# A helical minibinder against a CarD-like protein

A helix-borne tryptophan, flanked by lysines and a phenylalanine, was the most distinctive residue of the site examined here. The target was a CarD-like/TRCF RNAP-interacting domain-containing protein from Bacillaceae, and the binder a 66-residue design with two helices. All structures and effects on binding were computed, and none was measured.

Target sequence: MFKIGDKIFYPMHGAGEIKGIENKEVLGRTQPYYLINIPISNLNVMVPVKNAQKLGIRPLTDPTRLDEILITLHERQIDSDIPWKDRFKIIMEKIKSGNIQDTATIYKYLLDRSKEKTLNTNEKALLSKVHKFLISEICMIQNINENEAEHLLIS

Starting binder: DENDEIMALLQEIFQIVYKYYMDQFDDLAEEDGGDDGESEKEFEKLFAEFFKMQDRYENIIYLAAQ

The two are predicted to dock like this:
């Protein structure tokens, strides 16, 4: 159960803050909703409190864990020598998980790939998404702006 | 209040569409046929549709919040 002021990550949306918990009537049903602000996308969203866990909404990654992830970012975790179908399966499982380690792994894989070849449209879109989500969470964890978060991610 | 209902419904619809695409990706990943060009084209098409849906959802939510 999250409280007002809690900082969370909402998969496919970004890092955010619980701004309120309010009863809302939707299609004749009244139930409590989290009111969430997600700054990176300039969004305010509402989710039923009972759905938060199944939507994968989670607390932000600990700063110590983030440091470990950023230090190990250079380690290759997706083998580009395996068949494309197996690579896609690994990538899709990581997208579904929504955790910062898996997102960073996809980011590193695509970034390294972009240095060797021109990414196709889908690869560019995925790189853009995972980059945005990483920056969003880093900003919220470290309480820094996007430029500062970018420096941490590049360094 | 009406904006609140619209926003809640849009997010529920997004989750339904998201699950549909994740199920489609799972189905394609489980097909026999390995690493052929036709299967790869199906994955590329499905990825493009998924990213387009994601972008449309984000735009609709942004506009509805204005």
């Amino acid at each position: 159960m999250f409280k007002i002021g809690d900082k969370i990550f909402y998969p496919m949306h970004g890092a955010g803050e619980i701004k309120g918990i309010e009863n809302k009537e939707v299609l004749g049903r009244t139930q409590p909703y989290y009111l969430i602000n997600i700054p990176i996308s300039n969004l305010n969203v509402m989710v039923p409190v009972k759905n938060a866990q199944k939507l994968g909404i989670r607390p932000l990654t600990d700063p110590t864990r983030l440091d470990e992830i950023l230090i190990t970012l250079h380690e290759r975790q997706i083998d580009s020598d395996i068949p494309w179908k197996d690579r896609f399966k690994i990538i899709m499982e990581k997208i579904k998980s929504g955790n910062i380690q898996d997102t960073a792994t996809i980011y590193k894989y695509l970034l390294d790939r972009s240095k060797e070849k021109t990414l196709n449209t889908n690869e560019k879109a995925l790189l853009s998404k995972v980059h945005k989500f990483l920056i969003s969470e880093i900003c919220m964890i470290q309480n820094i702006n996007e430029n500062e978060a970018e420096h941490l991610l590049i360094s | 209040d009406e904006n609140d209902e619209i926003m809640a419904l849009l997010q529920e619809i997004f989750q339904i569409v998201y699950k549909y695409y994740m199920d489609q990706f799972d189905d394609l990943a489980e097909e026999d046929g390995g690493d052929d060009g036709e299967s790869e084209k199906e994955f590329e098409k499905l990825f493009a549709e998924f990213f387009k849906m994601q972008d449309r959802y984000e735009n609709i939510i942004y506009l509805a919040a204005q």

Each mutant was made from, and compared with, the current lead, initially the starting binder. Its edits were carried forward only if predicted binding improved.

## The tryptophan helix and the flanks of the site

In M7I/A29L, both edits lay in the binder's first helix, where Met7 had grazed target Asn44, and Ala29 target Lys85 and Lys89. Predicted binding improved, and the mutant became the current lead. Ile7 made no lasting contact, but Leu29 settled against target Lys85, Phe88, Lys89 and Met92, probably covering nonpolar surface beyond alanine's reach. Binder Glu30 also gained a salt bridge to target Lys89.

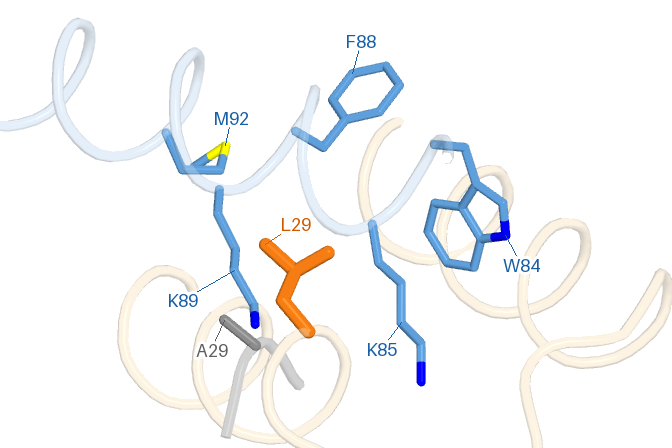
A29L is shown with target Trp84, Lys85, Phe88, Lys89 and Met92, the old side chain in gray, the new in orange and the target's residues in blue. Each close-up shows one of several predicted models, with close polar atoms joined by dashes; the text counts only contacts that most of the models share.

E44Q/Y62K altered the second helix, where Glu44 had hydrogen-bonded to target Asn122 and Tyr62 had brushed target Ser41, Asn42 and Leu43. Its affinity was estimated to be higher, and it became the current lead. Gln44 preserved the existing bonds, while Lys62 lay against Leu43 and bonded to the Ser41 backbone, a plausible source of the gain.

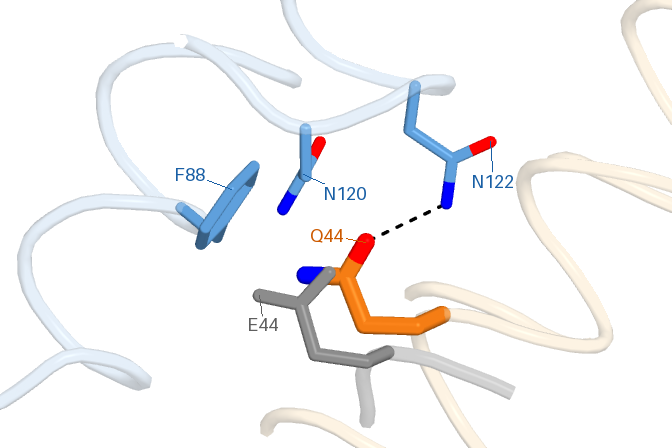
E44Q is shown with target Phe88, Asn120 and Asn122.

Before A8Y/F25L/D26Y/Q54V, Ala8 had touched target Val26, and Phe25 target Met92. Asp26 had paired with target Lys96 near the like-charged Glu93, and Gln54 had skimmed target Met12 and Lys129. The mutant was a non-event for predicted binding. Tyr8 reached target Leu27 and Pro48, and Val54 sat closer to its partners, but Tyr26 traded its salt bridge for bonds to Met92 and Glu93, so gains and losses may have cancelled.

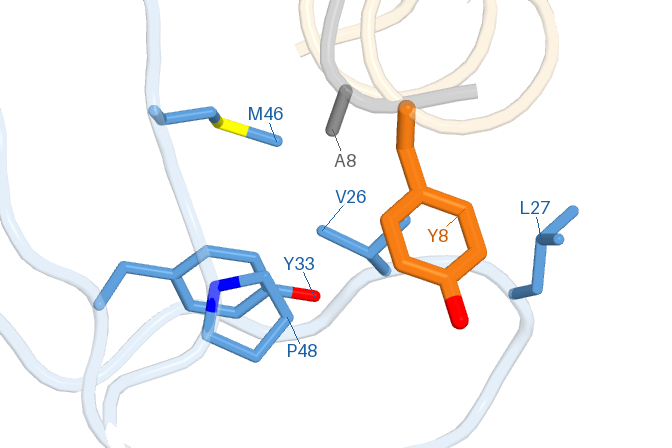
A8Y is shown with target Val26, Leu27, Tyr33, Met46 and Pro48.

Q15D/M22I replaced Gln15, which rested on target Leu55, and Met22, which spanned target Met92 and Lys96. The model left the interface about as strong as before. Asp15 added a hydrogen bond to target Tyr10, perhaps offsetting Ile22's loss of Met92.

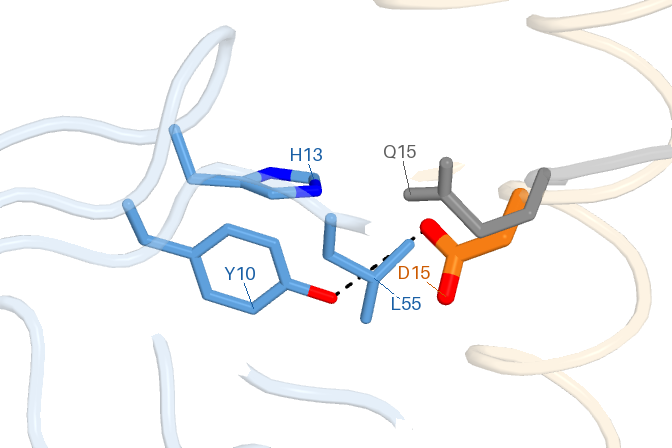
Q15D is shown with target Tyr10, His13 and Leu55.

## The helical face around Asn122

L29F/F47P/A48L/Q54M involved Leu29, against the target's tryptophan helix; Phe47, against target Met92, Asn122 and Leu126; Ala48, backbone-bonded to Asn122; and Gln54, near target Met12 and Lys129. The change severely hurt predicted binding. Phe29 lost target Trp84 and Lys85, Pro47 touched only target Phe88, and Leu48 lost the backbone bond. Proline plausibly distorted the second helix, although no edit was isolated.

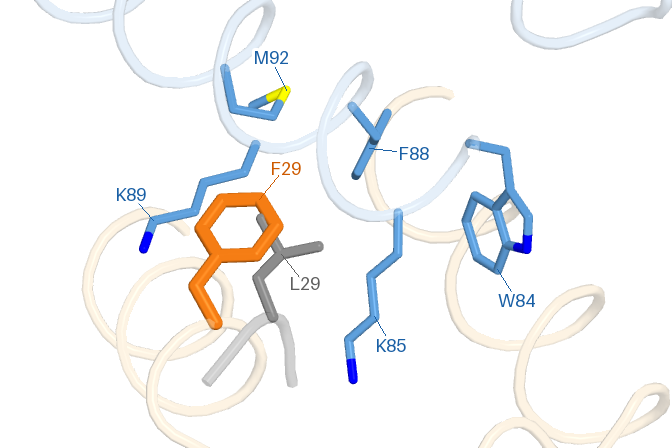
L29F is shown with target Trp84, Lys85, Phe88, Lys89 and Met92.

F25Y/F51A changed Phe25, beside target Met92, and Phe51, which covered target Asn122, Ala125 and Leu126. Predicted binding became far worse. Tyr25 retained its partner, whereas Ala51 had none, suggesting that removing the ring left a nonpolar patch unfilled.

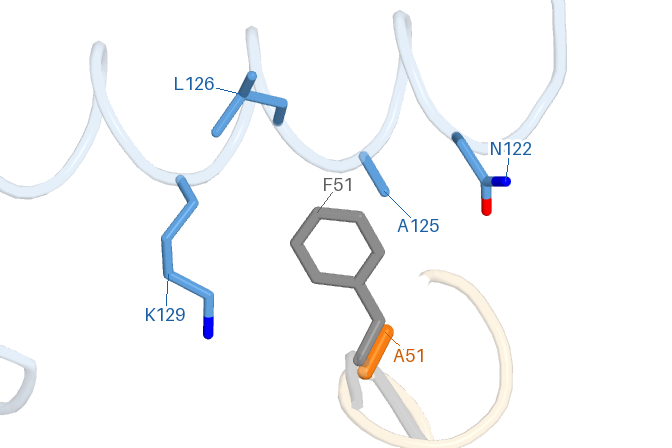
F51A is shown with target Asn122, Ala125, Leu126 and Lys129.

## The strands and the outer contacts

Q15V/Y57N replaced Gln15, on target Leu55, and Tyr57, which leaned on and hydrogen-bonded to target His13. Estimated affinity stayed close to that of the current lead. Val15 kept its contact while Asn57 disengaged, so the tyrosine's bond appeared dispensable.

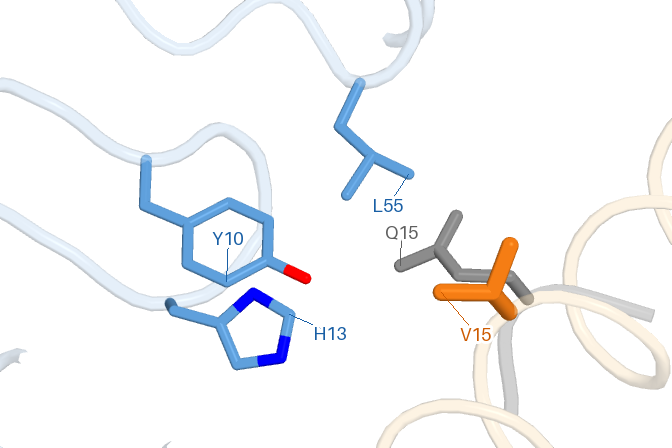
Q15V is shown with target Tyr10, His13 and Leu55.

In L9A/Q44V, Leu9 had contacted target Leu27, and Gln44 had bonded to target Asn122 through both backbone and side chain. The pair was a predicted loss for binding. Ala9 only grazed target Val26, and Val44 touched Asn122 without either bond. Lost nonpolar contact or valine's poor fit in a helix could have been responsible.

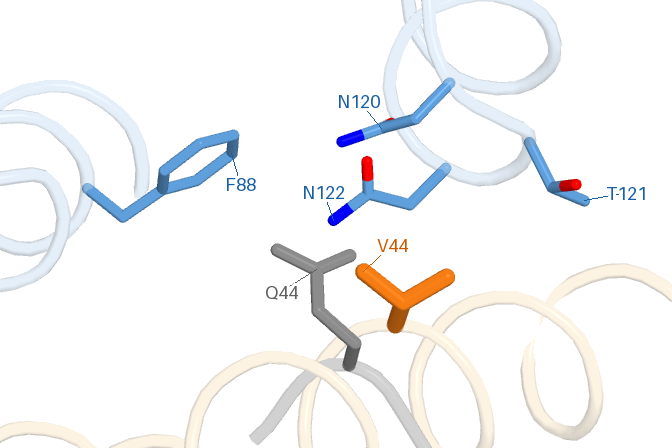
Q44V is shown with target Phe88, Asn120, Thr121 and Asn122.

F25L/K62R exchanged Phe25, on target Met92, and Lys62, which bonded to the target's Ser41 backbone beside Leu43. The model indicated little change in interface strength. Both replacements kept these contacts, consistent with arginine serving as another long hydrogen-bond donor.

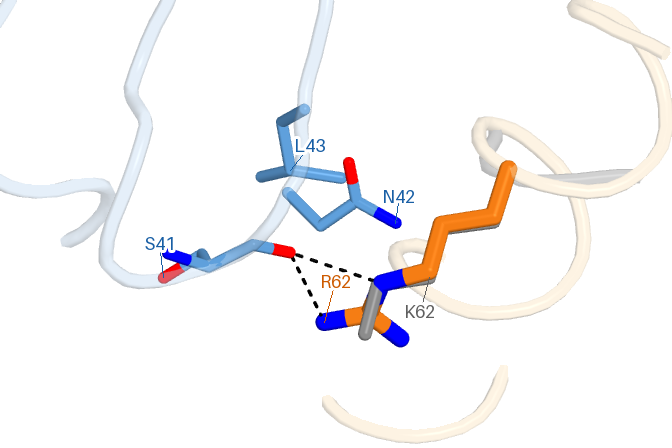
K62R is shown with target Ser41, Asn42 and Leu43.

S39F/K62S enlarged Ser39, at the fringe of target Trp84 and Lys85, and shortened Lys62, the partner of target Ser41 and Leu43. The change hurt predicted binding. Ser62 was apparently too short to bond to Ser41. Phe39 met Trp84 and Lys85, but binder Leu29 lost both, suggesting competition for that surface.

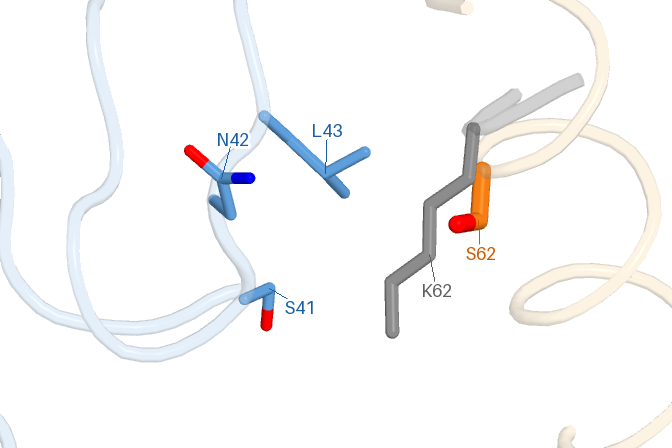
K62S is shown with target Ser41, Asn42 and Leu43.

## The surroundings of Trp84 and Phe88

Before Q11F/D26Q/L29W/S39V, Gln11 had touched target Val45 and bonded to the target's Met46 backbone. Asp26 had paired with target Lys96, while Leu29 and, loosely, Ser39 had adjoined target Trp84. Predicted binding worsened. Phe11 shifted to target Val47, Pro48 and Leu55, Gln26 disengaged, and Trp29 lost Trp84 and target Phe88. Val39's contact with Trp84 apparently could not make up for these changes.

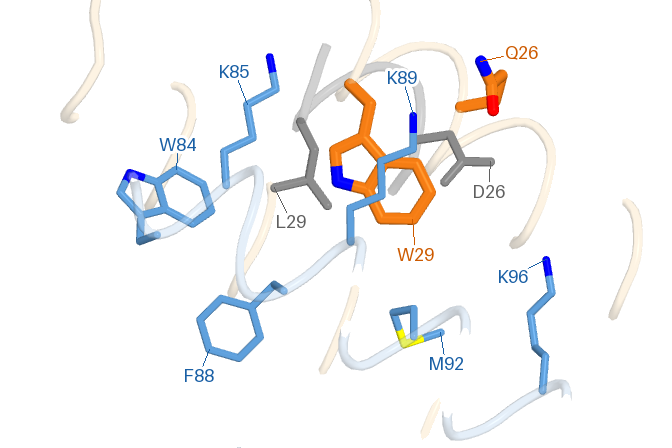
L29W and D26Q are shown with target Trp84, Lys85, Phe88, Lys89, Met92 and Lys96.

L28D/F43H replaced Leu28, which grazed target Lys85, and Phe43, which lay against target Trp84 and Phe88. Estimated affinity fell far below that of the current lead. Asp28 made no lasting contact, and His43 kept both aromatic neighbours. Contacts alone explained little, although added polarity may have been costly beside this hydrophobic cluster.

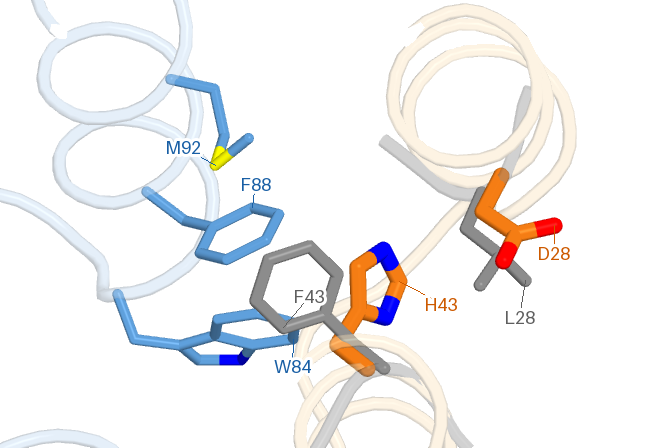
F43H and L28D are shown with target Trp84, Phe88 and Met92.

E40Q/Q44E swapped acid and amide at Glu40, on target Trp84, and Gln44, bonded to target Asn122. The swap was a non-event for predicted binding. Gln40 stayed on Trp84, and Glu44 kept only its backbone bond, suggesting that the side-chain bond mattered little.

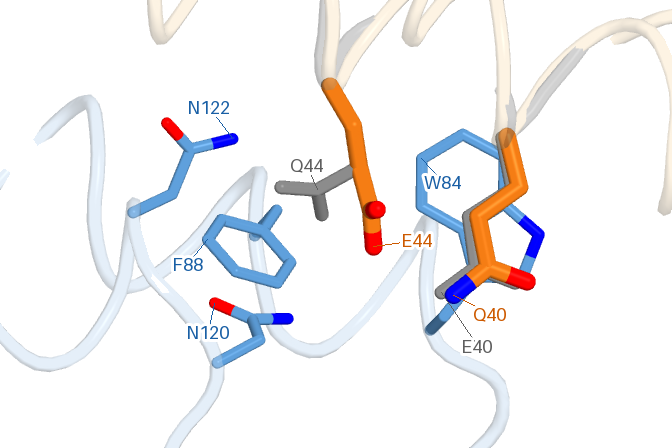
Q44E and E40Q are shown with target Trp84, Phe88, Asn120 and Asn122.

E31A/Q44I altered loop residue Glu31, backbone-bonded to target Lys85, together with Gln44, the partner of target Asn122. The model predicted a weaker interface. Ala31 kept its bond, but Ile44 lost its bonds to Asn122, as did binder Ala48. As with valine, a β-branched side chain seemed to unsettle this region.

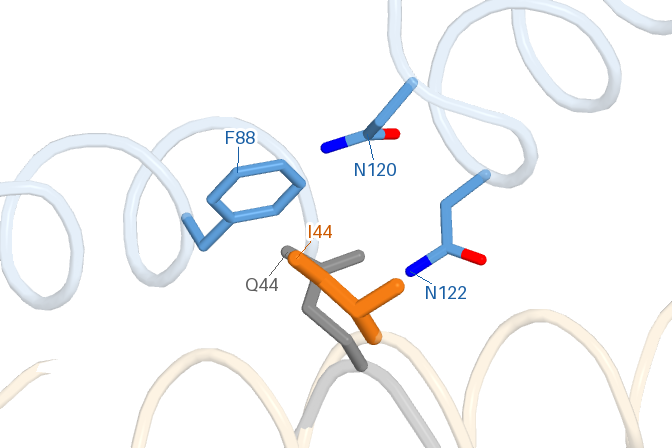
Q44I is shown with target Phe88, Asn120 and Asn122.

## The second helix and its neighbours

D1N/N3K/F47L/Q54L changed the non-contacting Asp1 and Asn3, along with Phe47, on target Met92, Asn122 and Leu126, and Gln54, loosely near target Met12 and Lys129. The change helped predicted binding, and the mutant became the current lead. Leu47 retained only Asn122, while Leu54 nestled against Met12 and Lys129. That nonpolar contact may have contributed, but Val54 had made it without a net gain, so the cause remained uncertain.

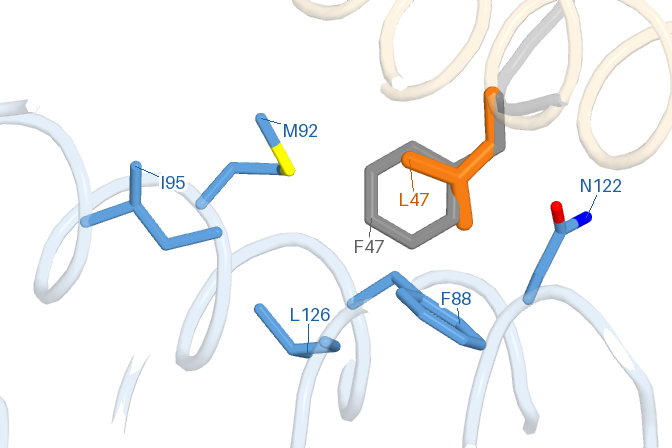
F47L is shown with target Phe88, Met92, Ile95, Asn122 and Leu126.

F51Q/K62Y replaced Phe51, now covering target Asn122, Ala125, Leu126 and Lys129, and Lys62, bonded to target Ser41. Predicted binding declined. Gln51 bonded to the Asn122 backbone but left Leu126 and Lys129, and Tyr62 lost the Ser41 bond. A new polar contact apparently could not repay these losses.

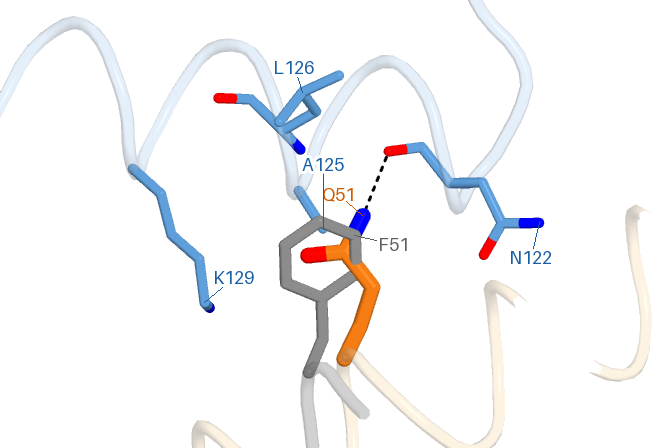
F51Q is shown with target Asn122, Ala125, Leu126 and Lys129.

Before Q15L/M22E/L29M/E31D, Gln15 had bonded to target Tyr10, Met22 and Leu29 had shared target Met92, and Glu31 had been backbone-bonded to target Lys85. Estimated affinity was far lower. Asp31 kept its bond and Leu15 lost its own. Glu22 paired with target Lys96, but neither it nor Met29 touched Met92, whose uncovering was one plausible cause.

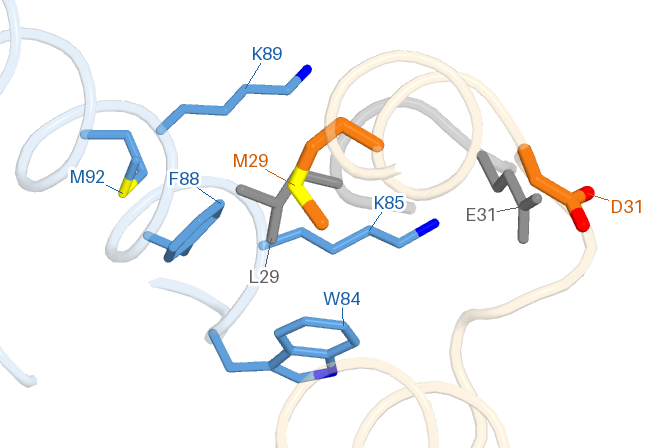
L29M and E31D are shown with target Trp84, Lys85, Phe88, Lys89 and Met92.

E5Q/E31Y/I61A/K62Q involved Glu5, Glu31 and Lys62, bonded to target Leu27, Lys85 and Ser41 respectively, and Ile61, which skimmed target Leu43 to Val45. It was a non-event for predicted binding. Gln5 bonded instead to the target's Glu25 backbone, Ala61 stayed peripheral, and Tyr31 and Gln62 kept their bonds. Position 62 therefore seemed to need reach and a donor more than charge.

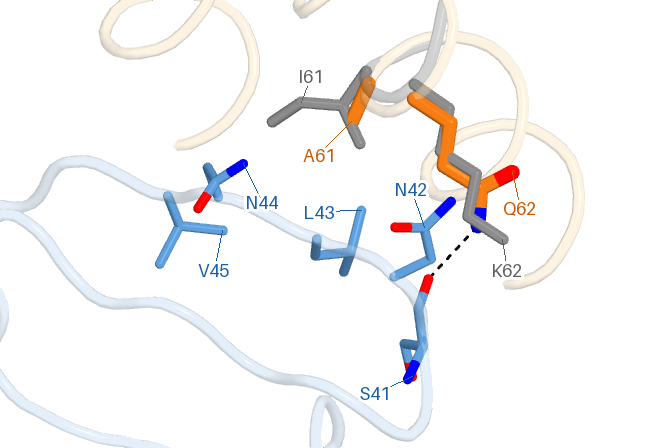
K62Q and I61A are shown with target Ser41, Asn42, Leu43, Asn44 and Val45.

D4S/E5M/F51W/E58R replaced Asp4 and Glu58, salt-bridged to target Lys24 and Lys132; Glu5, bonded to the target's Leu27 backbone; and Phe51, on the helix bearing target Leu126. The model predicted a weaker interface. Trp51 kept all the ring's partners, but both salt bridges and the Leu27 bond disappeared, pointing to the loss of the acids.

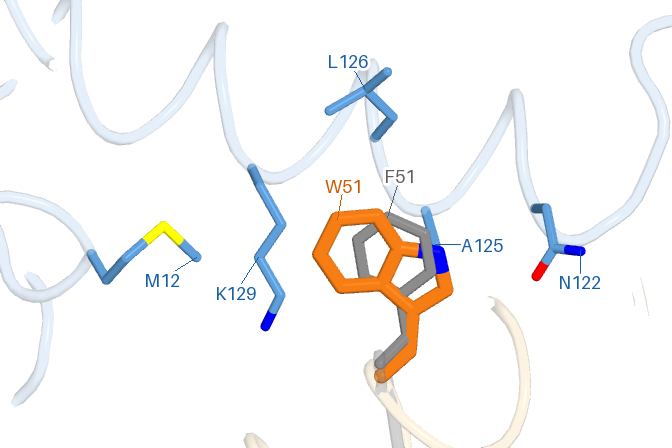
F51W is shown with target Met12, Asn122, Ala125, Leu126 and Lys129.

## The interface as a whole

The best design combined M7I/A29L, E44Q/Y62K and D1N/N3K/F47L/Q54L. It was predicted to bind far better than the starting binder, with a confidently modelled interface.

Final binder: NEKDEIIALLQEIFQIVYKYYMDQFDDLLEEDGGDDGESEKEFQKLLAEFFKMLDRYENIIKLAAQ

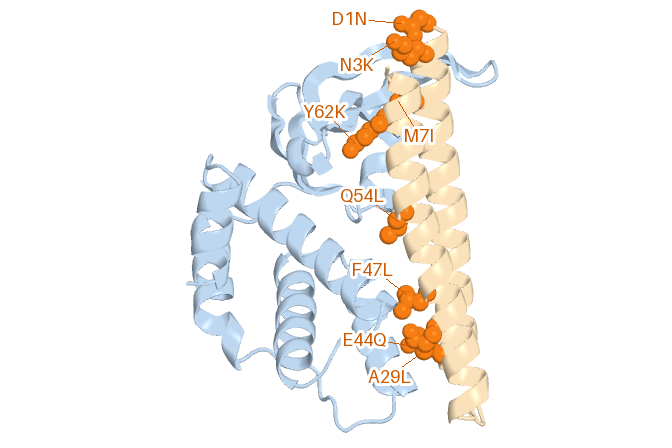
The final complex is shown with the target in pale blue, the binder in pale orange and the side chains that differ from the start as orange spheres.

Because edits always came in groups, preferences at single positions remained inferences. The predictions favored a hydrophobic centre: binder Leu29 and Phe43 against the target's Trp84 and Phe88 region, Met22 on target Met92, Phe51 over target Ala125 and Leu126, and Leu54 beside target Met12. Around it, they favored glutamine or glutamate at binder position 44 by target Asn122, a long donor at 62 for the target's Ser41 backbone, and acids at 4 and 58 facing target Lys24 and Lys132.

They disfavored mutants with proline at binder position 47, β-branching at 44, small or polar residues at 51, added polarity at 28 and 43, or bulkier rings at 29. Binder positions 25, 31, 57 and 61 appeared more tolerant.